# Fitting a helical minibinder to a ribbon-helix-helix protein

The surface covered by this 93-residue minibinder was mostly helical and belonged to a ribbon-helix-helix domain-containing protein from Rhodocyclales. Near its N-terminus, the target offered an aromatic patch formed by a phenylalanine and a tyrosine. A later helix presented a hydrophobic valine and methionine bordered by arginines. The binder lay across both regions with its first and third helices.

Target sequence: MCEYFVKADPIQYEQRTRTIRIHGVLTSIRLENMVWDILAEMAEEEQCTTNHLVVTFHDEILAHRGEVPNFASFLRVTCMRYLRRKLIAAERALPNAPSPALPASASKIVAMATRP

Starting binder sequence: HPPTPEEIEEIEEIERMQAQLFHDLMEIVGLGGVADEPTKRLLREMIREIERLIRRLEKYADHNEQARNALMQAKVIRQFMKDELGLLEWLAQ

Predicted structure:
């Protein structure tokens, strides 16, 4: 289950290092407890382990860019996108409805960024 | 060291500003990775704003638990902003 950022227990802001084997190489990854919890929720939704999900993300980055710089940062960004997607889905409450390519609130942010 | 009414109001104002900045960050994340200069410029401005809030909170964090918790939250928000900016800069290469 996803725990949202607002009103989180302060321990969720603390960082924890976990060692994950990626293709036989032990890789240490330091992330906030809340980020580890979000990764576990994503993995549960995908019916796989947290380790498997992390390895999958690593391989996707490597395939697209040929290198994996700042993997922890990518994992945090990915978790933010997951949270954003869950919030939109909850607001729509429509099973099987396709998500719009751009949510309506994104137009406001784009307008701010492109102000003449 | 009970907080003064002014201290309470200051911390609560900062908490509202943090919540708004997090909401704005979630809207940027929802744009789906378009790495344009206006979006990166907005993130840099948001990082400067959250850093100002951090400095304001540091004045109270030694003796006020609410300020200490808000400070921890603000630092996490700042890290998320930096992560998103870094991703957009990386994608633009």
């Amino acid at each position: 289950m996803c725990e949202y950022f607002v009103k989180a227990d302060p321990i969720q802001y603390e960082q924890r290092t976990r060692t994950i084997r990626i293709h036989g190489v032990l890789t240490s990854i330091r992330l906030e407890n809340m980020v580890w919890d979000i990764l576990a929720e994503m993995a549960e939704e995908e019916q796989c382990t947290t380790n498997h999900l992390v390895v999958t993300f690593h391989d996707e980055i490597l395939a697209h860019r040929g290198e994996v710089p700042n993997f922890a940062s990518f994992l945090r960004v990915t978790c933010m996108r997951y949270l954003r997607r869950k919030l939109i889905a909850a607001e729509r409450a429509l099973p099987n409805a396709p998500s719009p390519a751009l949510p309506a609130s994104a137009s406001k942010i784009v307008a701010m960024a492109t102000r003449p | 060291h009970p907080p003064t009414p002014e201290e309470i109001e200051e911390i609560e104002e900062i908490e509202r500003m943090q919540a708004q900045l997090f909401h704005d960050l979630m809207e940027i994340v929802g744009l789906g990775g378009v790495a344009d200069e206006p979006t990166k410029r907005l993130l840099r401005e948001m990082i400067r704003e959250i850093e100002r809030l951090i400095r304001r909170l540091e004045k109270y964090a030694d003796h006020n638990e609410q300020a200490r918790n808000a400070l921890m939250q603000a630092k996490v928000i700042r890290q998320f902003m930096k992560d998103e900016l870094g991703l957009l800069e990386w994608l633009a290469q």

All structures and binding outcomes here were predictions drawn from a modelled interface, not measurements. Each trial made one mutation in the baseline, meaning the best design up to that point, and was compared with it.

## The aromatic patch

Trial 1 made F22Y in the binder's first helix, and the predicted effect was strongly negative. Binder Phe22 had rested against target Phe5, whereas the variant could not be placed reliably on the target. Tyrosine adds only a hydroxyl, so the cost may have come from crowding or from burying a polar group without a partner. When a variant has no reliable placement, its new contacts are unknown, and any explanation is an inference from the old ones.

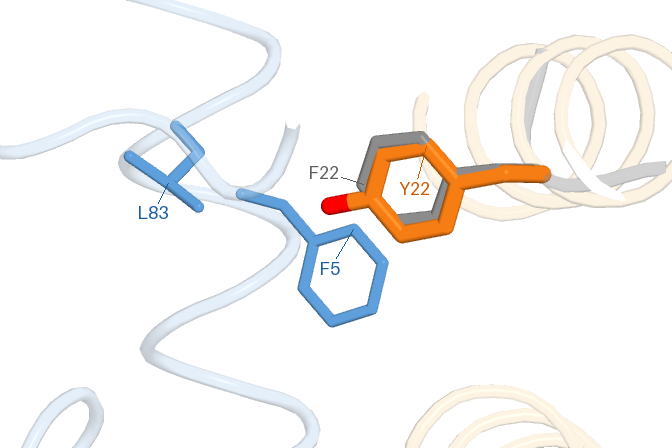
F22Y is overlaid on the earlier design's pose near target Phe5 and Leu83, with the old side chain gray, the new one orange and target residues blue. Throughout, dashed lines are the polar contacts of just the one model drawn; some don't hold up in repeat predictions, and the text doesn't count them.

In trial 2, Q73K in the third helix lowered predicted affinity. Binder Gln73 had touched target Phe5 and Tyr13 and formed a hydrogen bond with the latter. The lysine variant had no dependable binding arrangement. A neutral amide can both donate and accept hydrogen bonds, which probably suited this spot better than a charged group that can only donate.

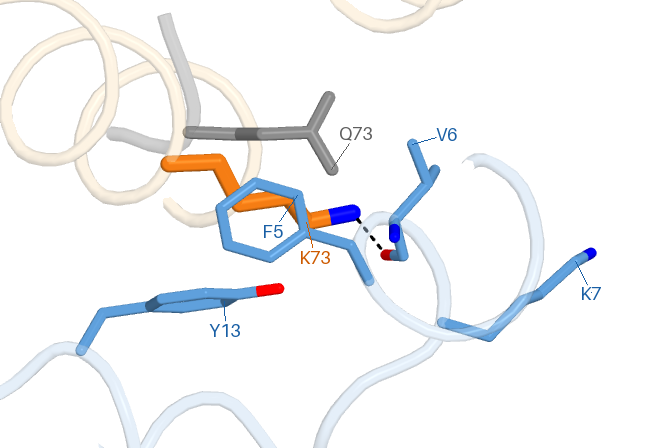
Q73K is shown with target Phe5, Val6, Lys7 and Tyr13.

Next door, M72I was predicted to be severely damaging in trial 3. Binder Met72 had lain against target Tyr13 and Glu14, and its replacement left the complex uncertain. Both side chains are hydrophobic, but isoleucine is shorter and branches next to the backbone, so it may have lacked methionine's flexible reach.

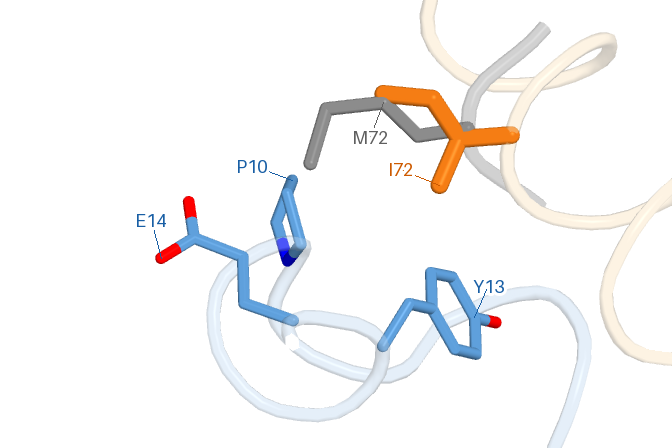
M72I appears beside target Pro10, Tyr13 and Glu14.

## Around and between the two contact regions

Trial 4 introduced R41L in the second helix, with a negative predicted effect. Binder Arg41 had made no consistent contact with the target, and the variant gave no trustworthy pose. The contacts did not explain this loss, although an effect on the binder's own fold was possible.

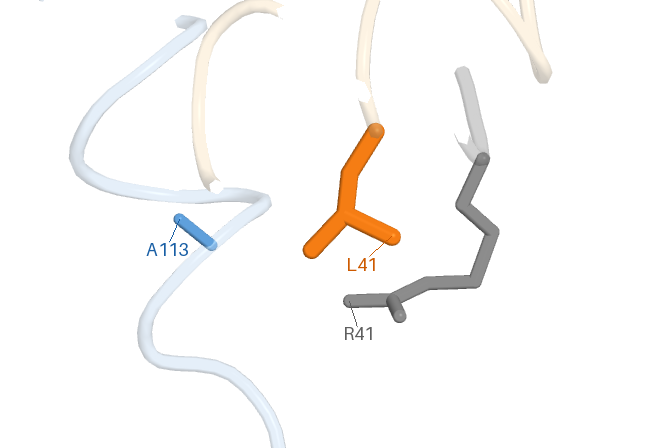
R41L is shown with target Ala113.

With Q79M in the third helix, predicted affinity was much lower in trial 5. Binder Gln79 had leaned on target Arg76, but where the methionine variant sat was unclear. Methionine is similar in size to glutamine yet lacks its polar amide, which may have been the better neighbour for a charged arginine.

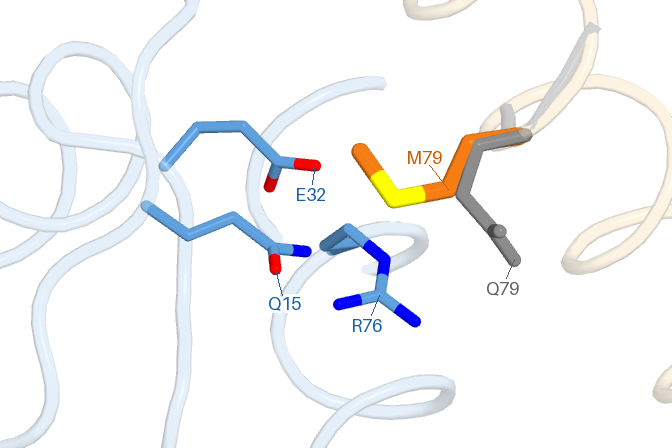
Q79M is overlaid on the earlier design's pose near target Gln15, Glu32 and Arg76.

Trial 6 placed I28F in the first helix and was predicted to be damaging. Binder Ile28 had no lasting partner on the target, and the variant found no well-defined placement. Again the contacts offered no explanation, though a larger ring might have disturbed packing within the binder.

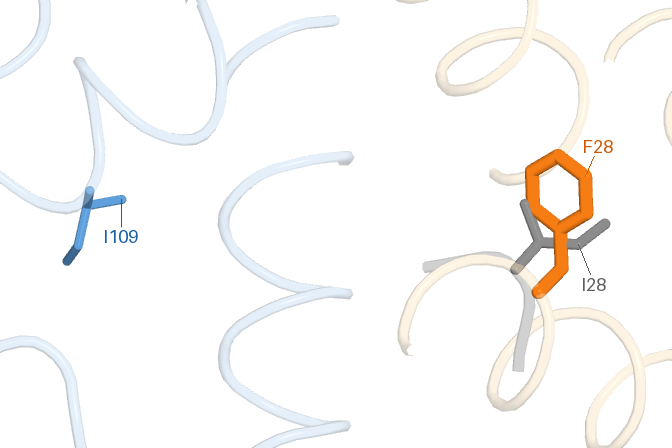
I28F appears with target Ile109.

The mutation in trial 7, V76R in the third helix, had a strongly negative predicted effect. Binder Val76 had nestled against target Phe5 and Tyr13, and with arginine there, no convincing complex emerged. A compact hydrocarbon fits readily against aromatic rings, while a long, charged chain probably demanded more room and more water than the site allowed. The starting design remained the baseline.

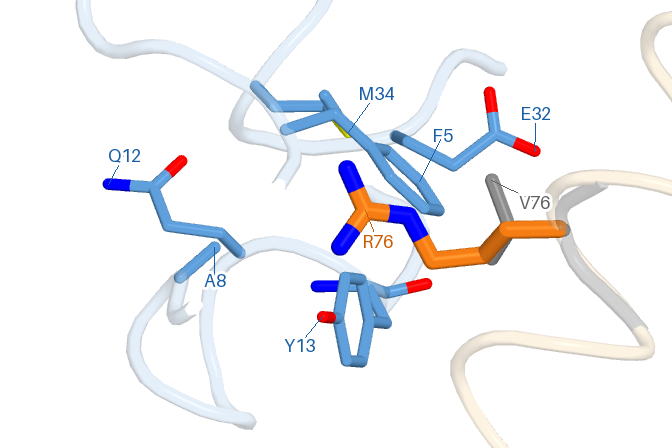
V76R is overlaid on the earlier design's pose among target residues including Phe5, Tyr13, Glu32 and Met34.

## The arginine-bordered helix and its rim

Trial 8 made E84Y in the third helix, and the predicted effect was positive. Binder Glu84 had formed a salt bridge with target Arg81, whereas Tyr84 settled against target Val77 and Met80. Covering these hydrophobic side chains with a ring was apparently worth more than the lost charge pair. Salt bridges often contribute less than they seem to, because both partners give up favourable interactions with water. E84Y was carried forward into the new baseline.

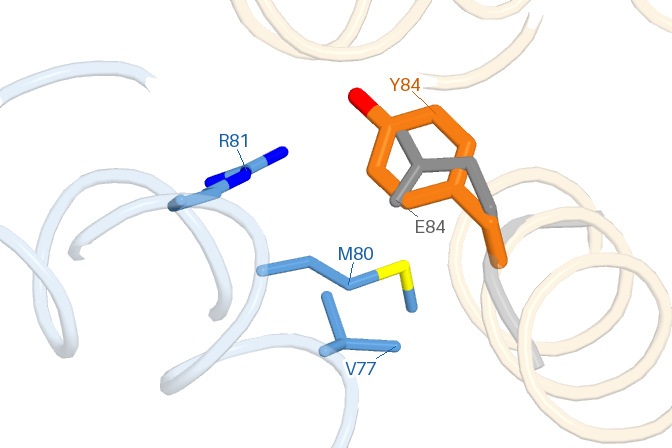
E84Y is shown with target Val77, Met80 and Arg81.

In trial 9, M26K in the first helix sharply lowered predicted affinity. Binder Met26 had pressed against target Met80 while making a backbone hydrogen bond to target Arg84. The variant's position was unresolved. Lysine would bring a charge to a hydrophobic contact, and the nearby arginine might also have repelled it.

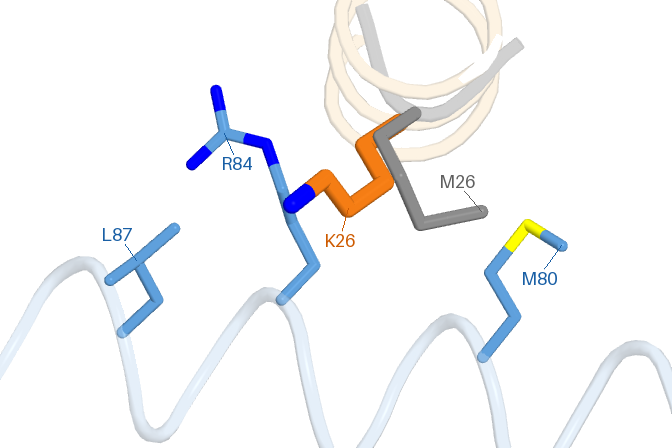
M26K appears beside target Met80, Arg84 and Leu87.

F80L, in the third helix, was predicted to be damaging in trial 10. Binder Phe80 had spanned target Val35, Arg76 and Met80. Leucine kept the latter two contacts but no longer reached Val35. This suggested that hydrophobic character alone was not enough, and that the ring's size helped fill the site.

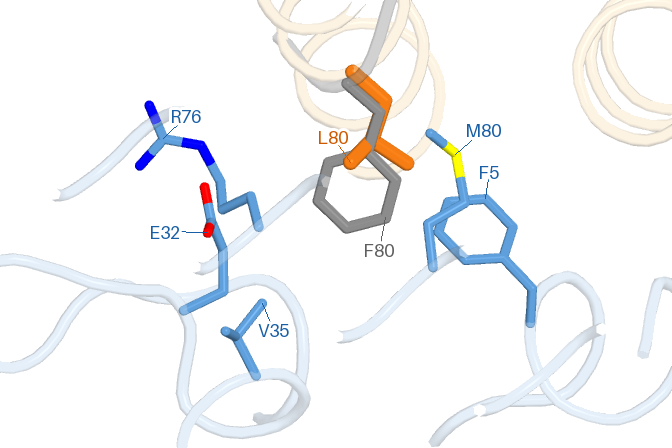
F80L is shown among target Phe5, Glu32, Val35, Arg76 and Met80.

Trial 11 tested W90V near the end of the third helix, and predicted affinity was far lower. In the baseline, binder Trp90 lay over target Arg65 and Pro69, with a backbone hydrogen bond to Arg65. The valine variant could not be positioned with any certainty. A broad indole can cover both a proline ring and the length of an arginine, and valine was probably too small to do so.

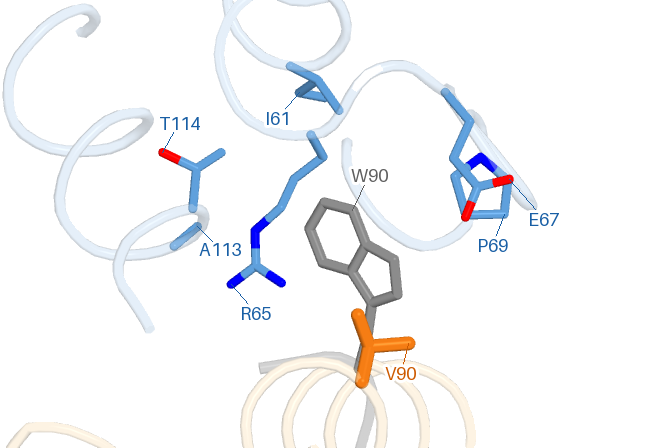
W90V is overlaid on the earlier design's pose near target residues including Ile61, Arg65, Glu67 and Pro69.

Back in the first helix, M26E had a strongly negative predicted effect in trial 12. Binder Met26 had engaged target Met80 and Arg84, but glutamate yielded no reliable pose, even though its charge complemented the arginine. Since both charges fared badly here, loss of hydrophobic packing against target Met80 was a likelier common cause than repulsion.

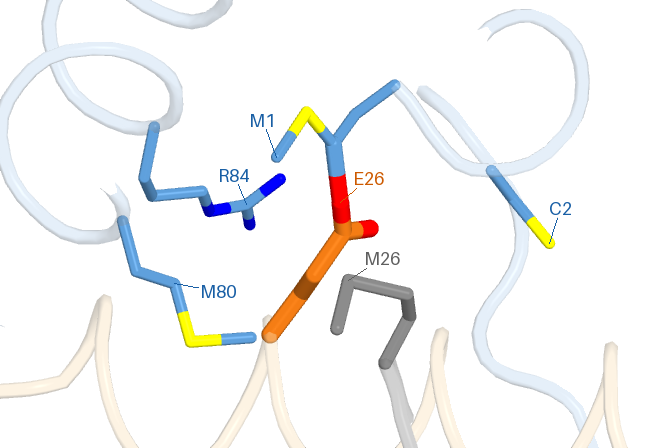
M26E appears with target Met1, Cys2, Met80 and Arg84.

## The target's N-terminal face

Trial 13 introduced F22S in the first helix, which was predicted to be highly damaging. In this baseline, binder Phe22 touched target Cys2 as well as Phe5. The serine variant had no settled placement, and so small a polar group would probably have left that surface uncovered. Together with F22Y, this pointed to a preference for a large side chain without a polar tip.

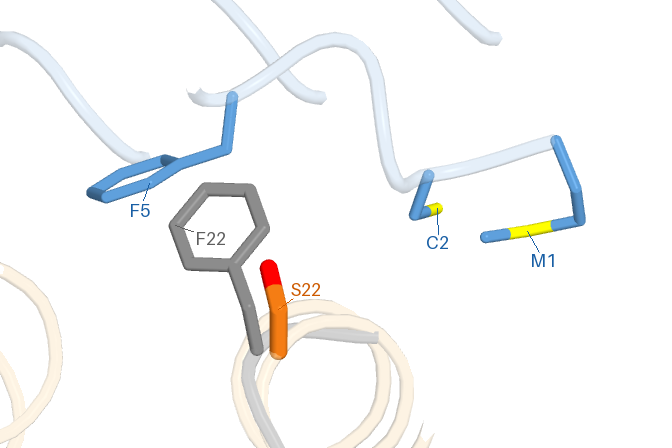
F22S is shown with target Met1, Cys2 and Phe5.

For M72F in the third helix, trial 14 gave much lower predicted affinity. Binder Met72 had rested on target Tyr13, and although phenylalanine could in principle stack with that ring, the modelled complex was unreliable. Two hydrophobic replacements, one branched and one aromatic, had now lost heavily, suggesting that methionine's slim, adaptable shape mattered.

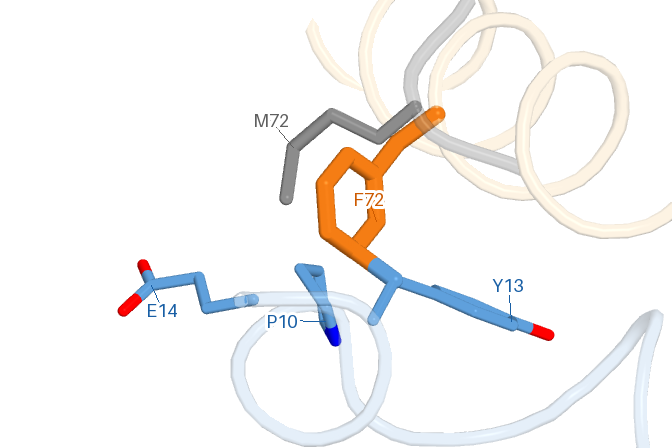
M72F appears beside target Pro10, Tyr13 and Glu14.

In trial 15, the predicted effect of V76E, one helical turn further along, was strongly negative. Binder Val76 had still been tucked against target Phe5 and Tyr13, while the variant's binding mode was unclear. Nearby target Glu32 might have repelled glutamate, but arginine had also fared badly. The simpler inference was that this site favoured a compact, nonpolar residue over either charge.

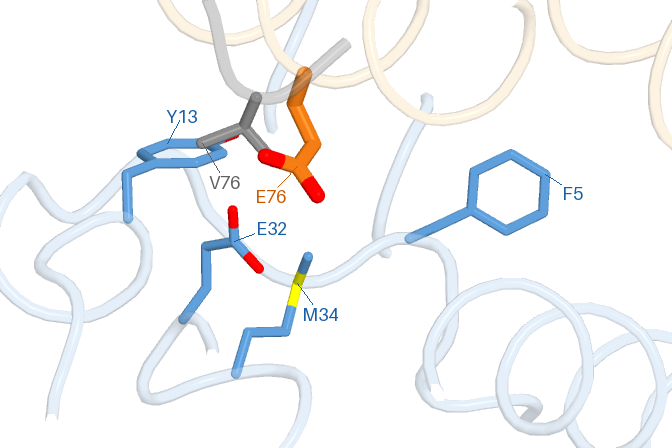
V76E is shown among target Phe5, Tyr13, Glu32 and Met34.

## Beside target Val77 and Arg81

Trial 16 made L87Y in the third helix and was predicted to be highly advantageous. Binder Leu87 had contacted target Val77. Tyr87 preserved that contact and added a hydrogen bond to target Arg81, the residue whose salt bridge had been lost with E84Y. Tyrosine probably suited this boundary because it offered a ring to the hydrophobic surface and a hydroxyl to its polar border. L87Y joined E84Y in the baseline.

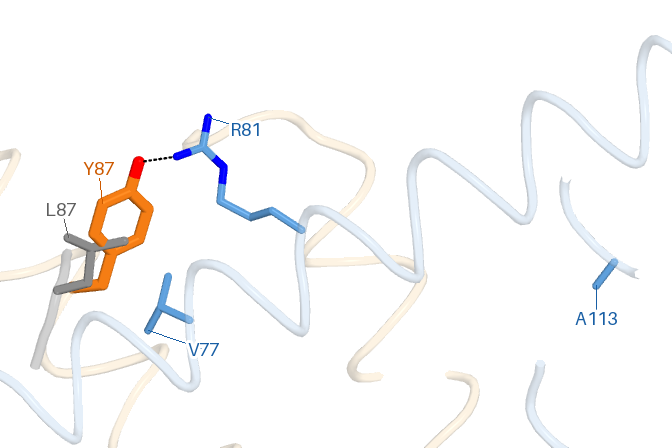
L87Y appears with target Val77, Arg81 and Ala113.

At the same position, Y87R made predicted affinity far lower in trial 17. Binder Arg87 still touched target Val77, but the hydrogen bond was gone and its positive charge sat close to target Arg65 and Arg81. Elsewhere, binder Val29 lost contact with target Arg84. Repulsion was a plausible cause, and one that neither leucine nor tyrosine had faced, so Tyr87 remained the better predicted fit and stayed in the baseline.

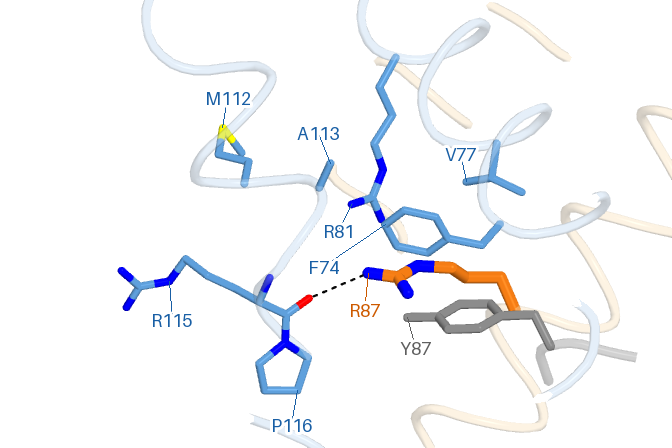
Y87R is shown with target residues including Phe74, Val77, Arg81 and Arg115.

## The whole interface

The best design overall carried E84Y and L87Y. Its predicted affinity was much higher than that of the starting design, and its interface was modelled with confidence.

Final binder sequence: HPPTPEEIEEIEEIERMQAQLFHDLMEIVGLGGVADEPTKRLLREMIREIERLIRRLEKYADHNEQARNALMQAKVIRQFMKDYLGYLEWLAQ

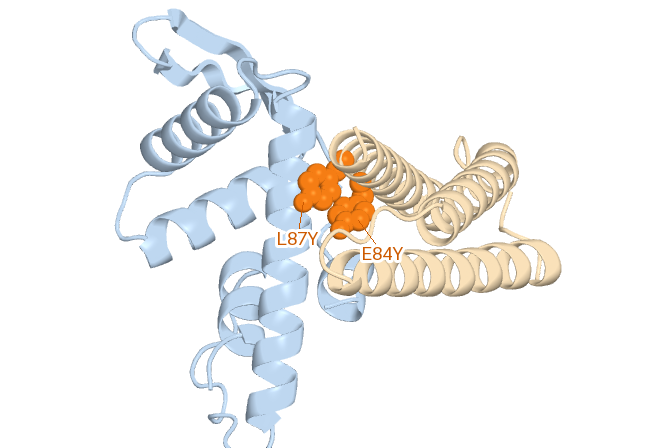
The final complex is shown with the target pale blue, the binder pale orange and the side chains introduced by E84Y and L87Y as orange spheres.

At the target's aromatic patch, the predictions favoured closely fitted, uncharged binder residues: a nonpolar ring at Phe22, a flexible chain at Met72, a hydrogen-bonding amide at Gln73 and a small hydrophobic group at Val76. Even the conservative-looking F22Y and M72I carried large predicted costs.

Along the arginine-bordered helix, they favoured hydrophobic cover from binder Met26 and Phe80, polar Gln79 beside target Arg76, and the broad ring of binder Trp90 at the rim. Both gains came from binder tyrosines, with Tyr84 covering target Val77 and Met80, and Tyr87 combining packing with a hydrogen bond to target Arg81. The final model also held salt bridges from binder Glu27 and Asp83 to target Arg84 and Arg76, respectively, and packing from binder Leu25 and Val29, though none of those binder positions was tested.

The predictions argued against either charge at binder positions 26 and 76, positive charge at 73 and 87, and smaller replacements for the rings at 22, 80 and 90. Hydrophobic substitutions at binder positions 28 and 41, outside the steady contacts, were also unfavourable. Overall, they favoured a binder that kept its close fit to the aromatic patch and met the hydrophobic surface between the arginines with neutral rings, offering a hydroxyl where a polar partner lay within reach.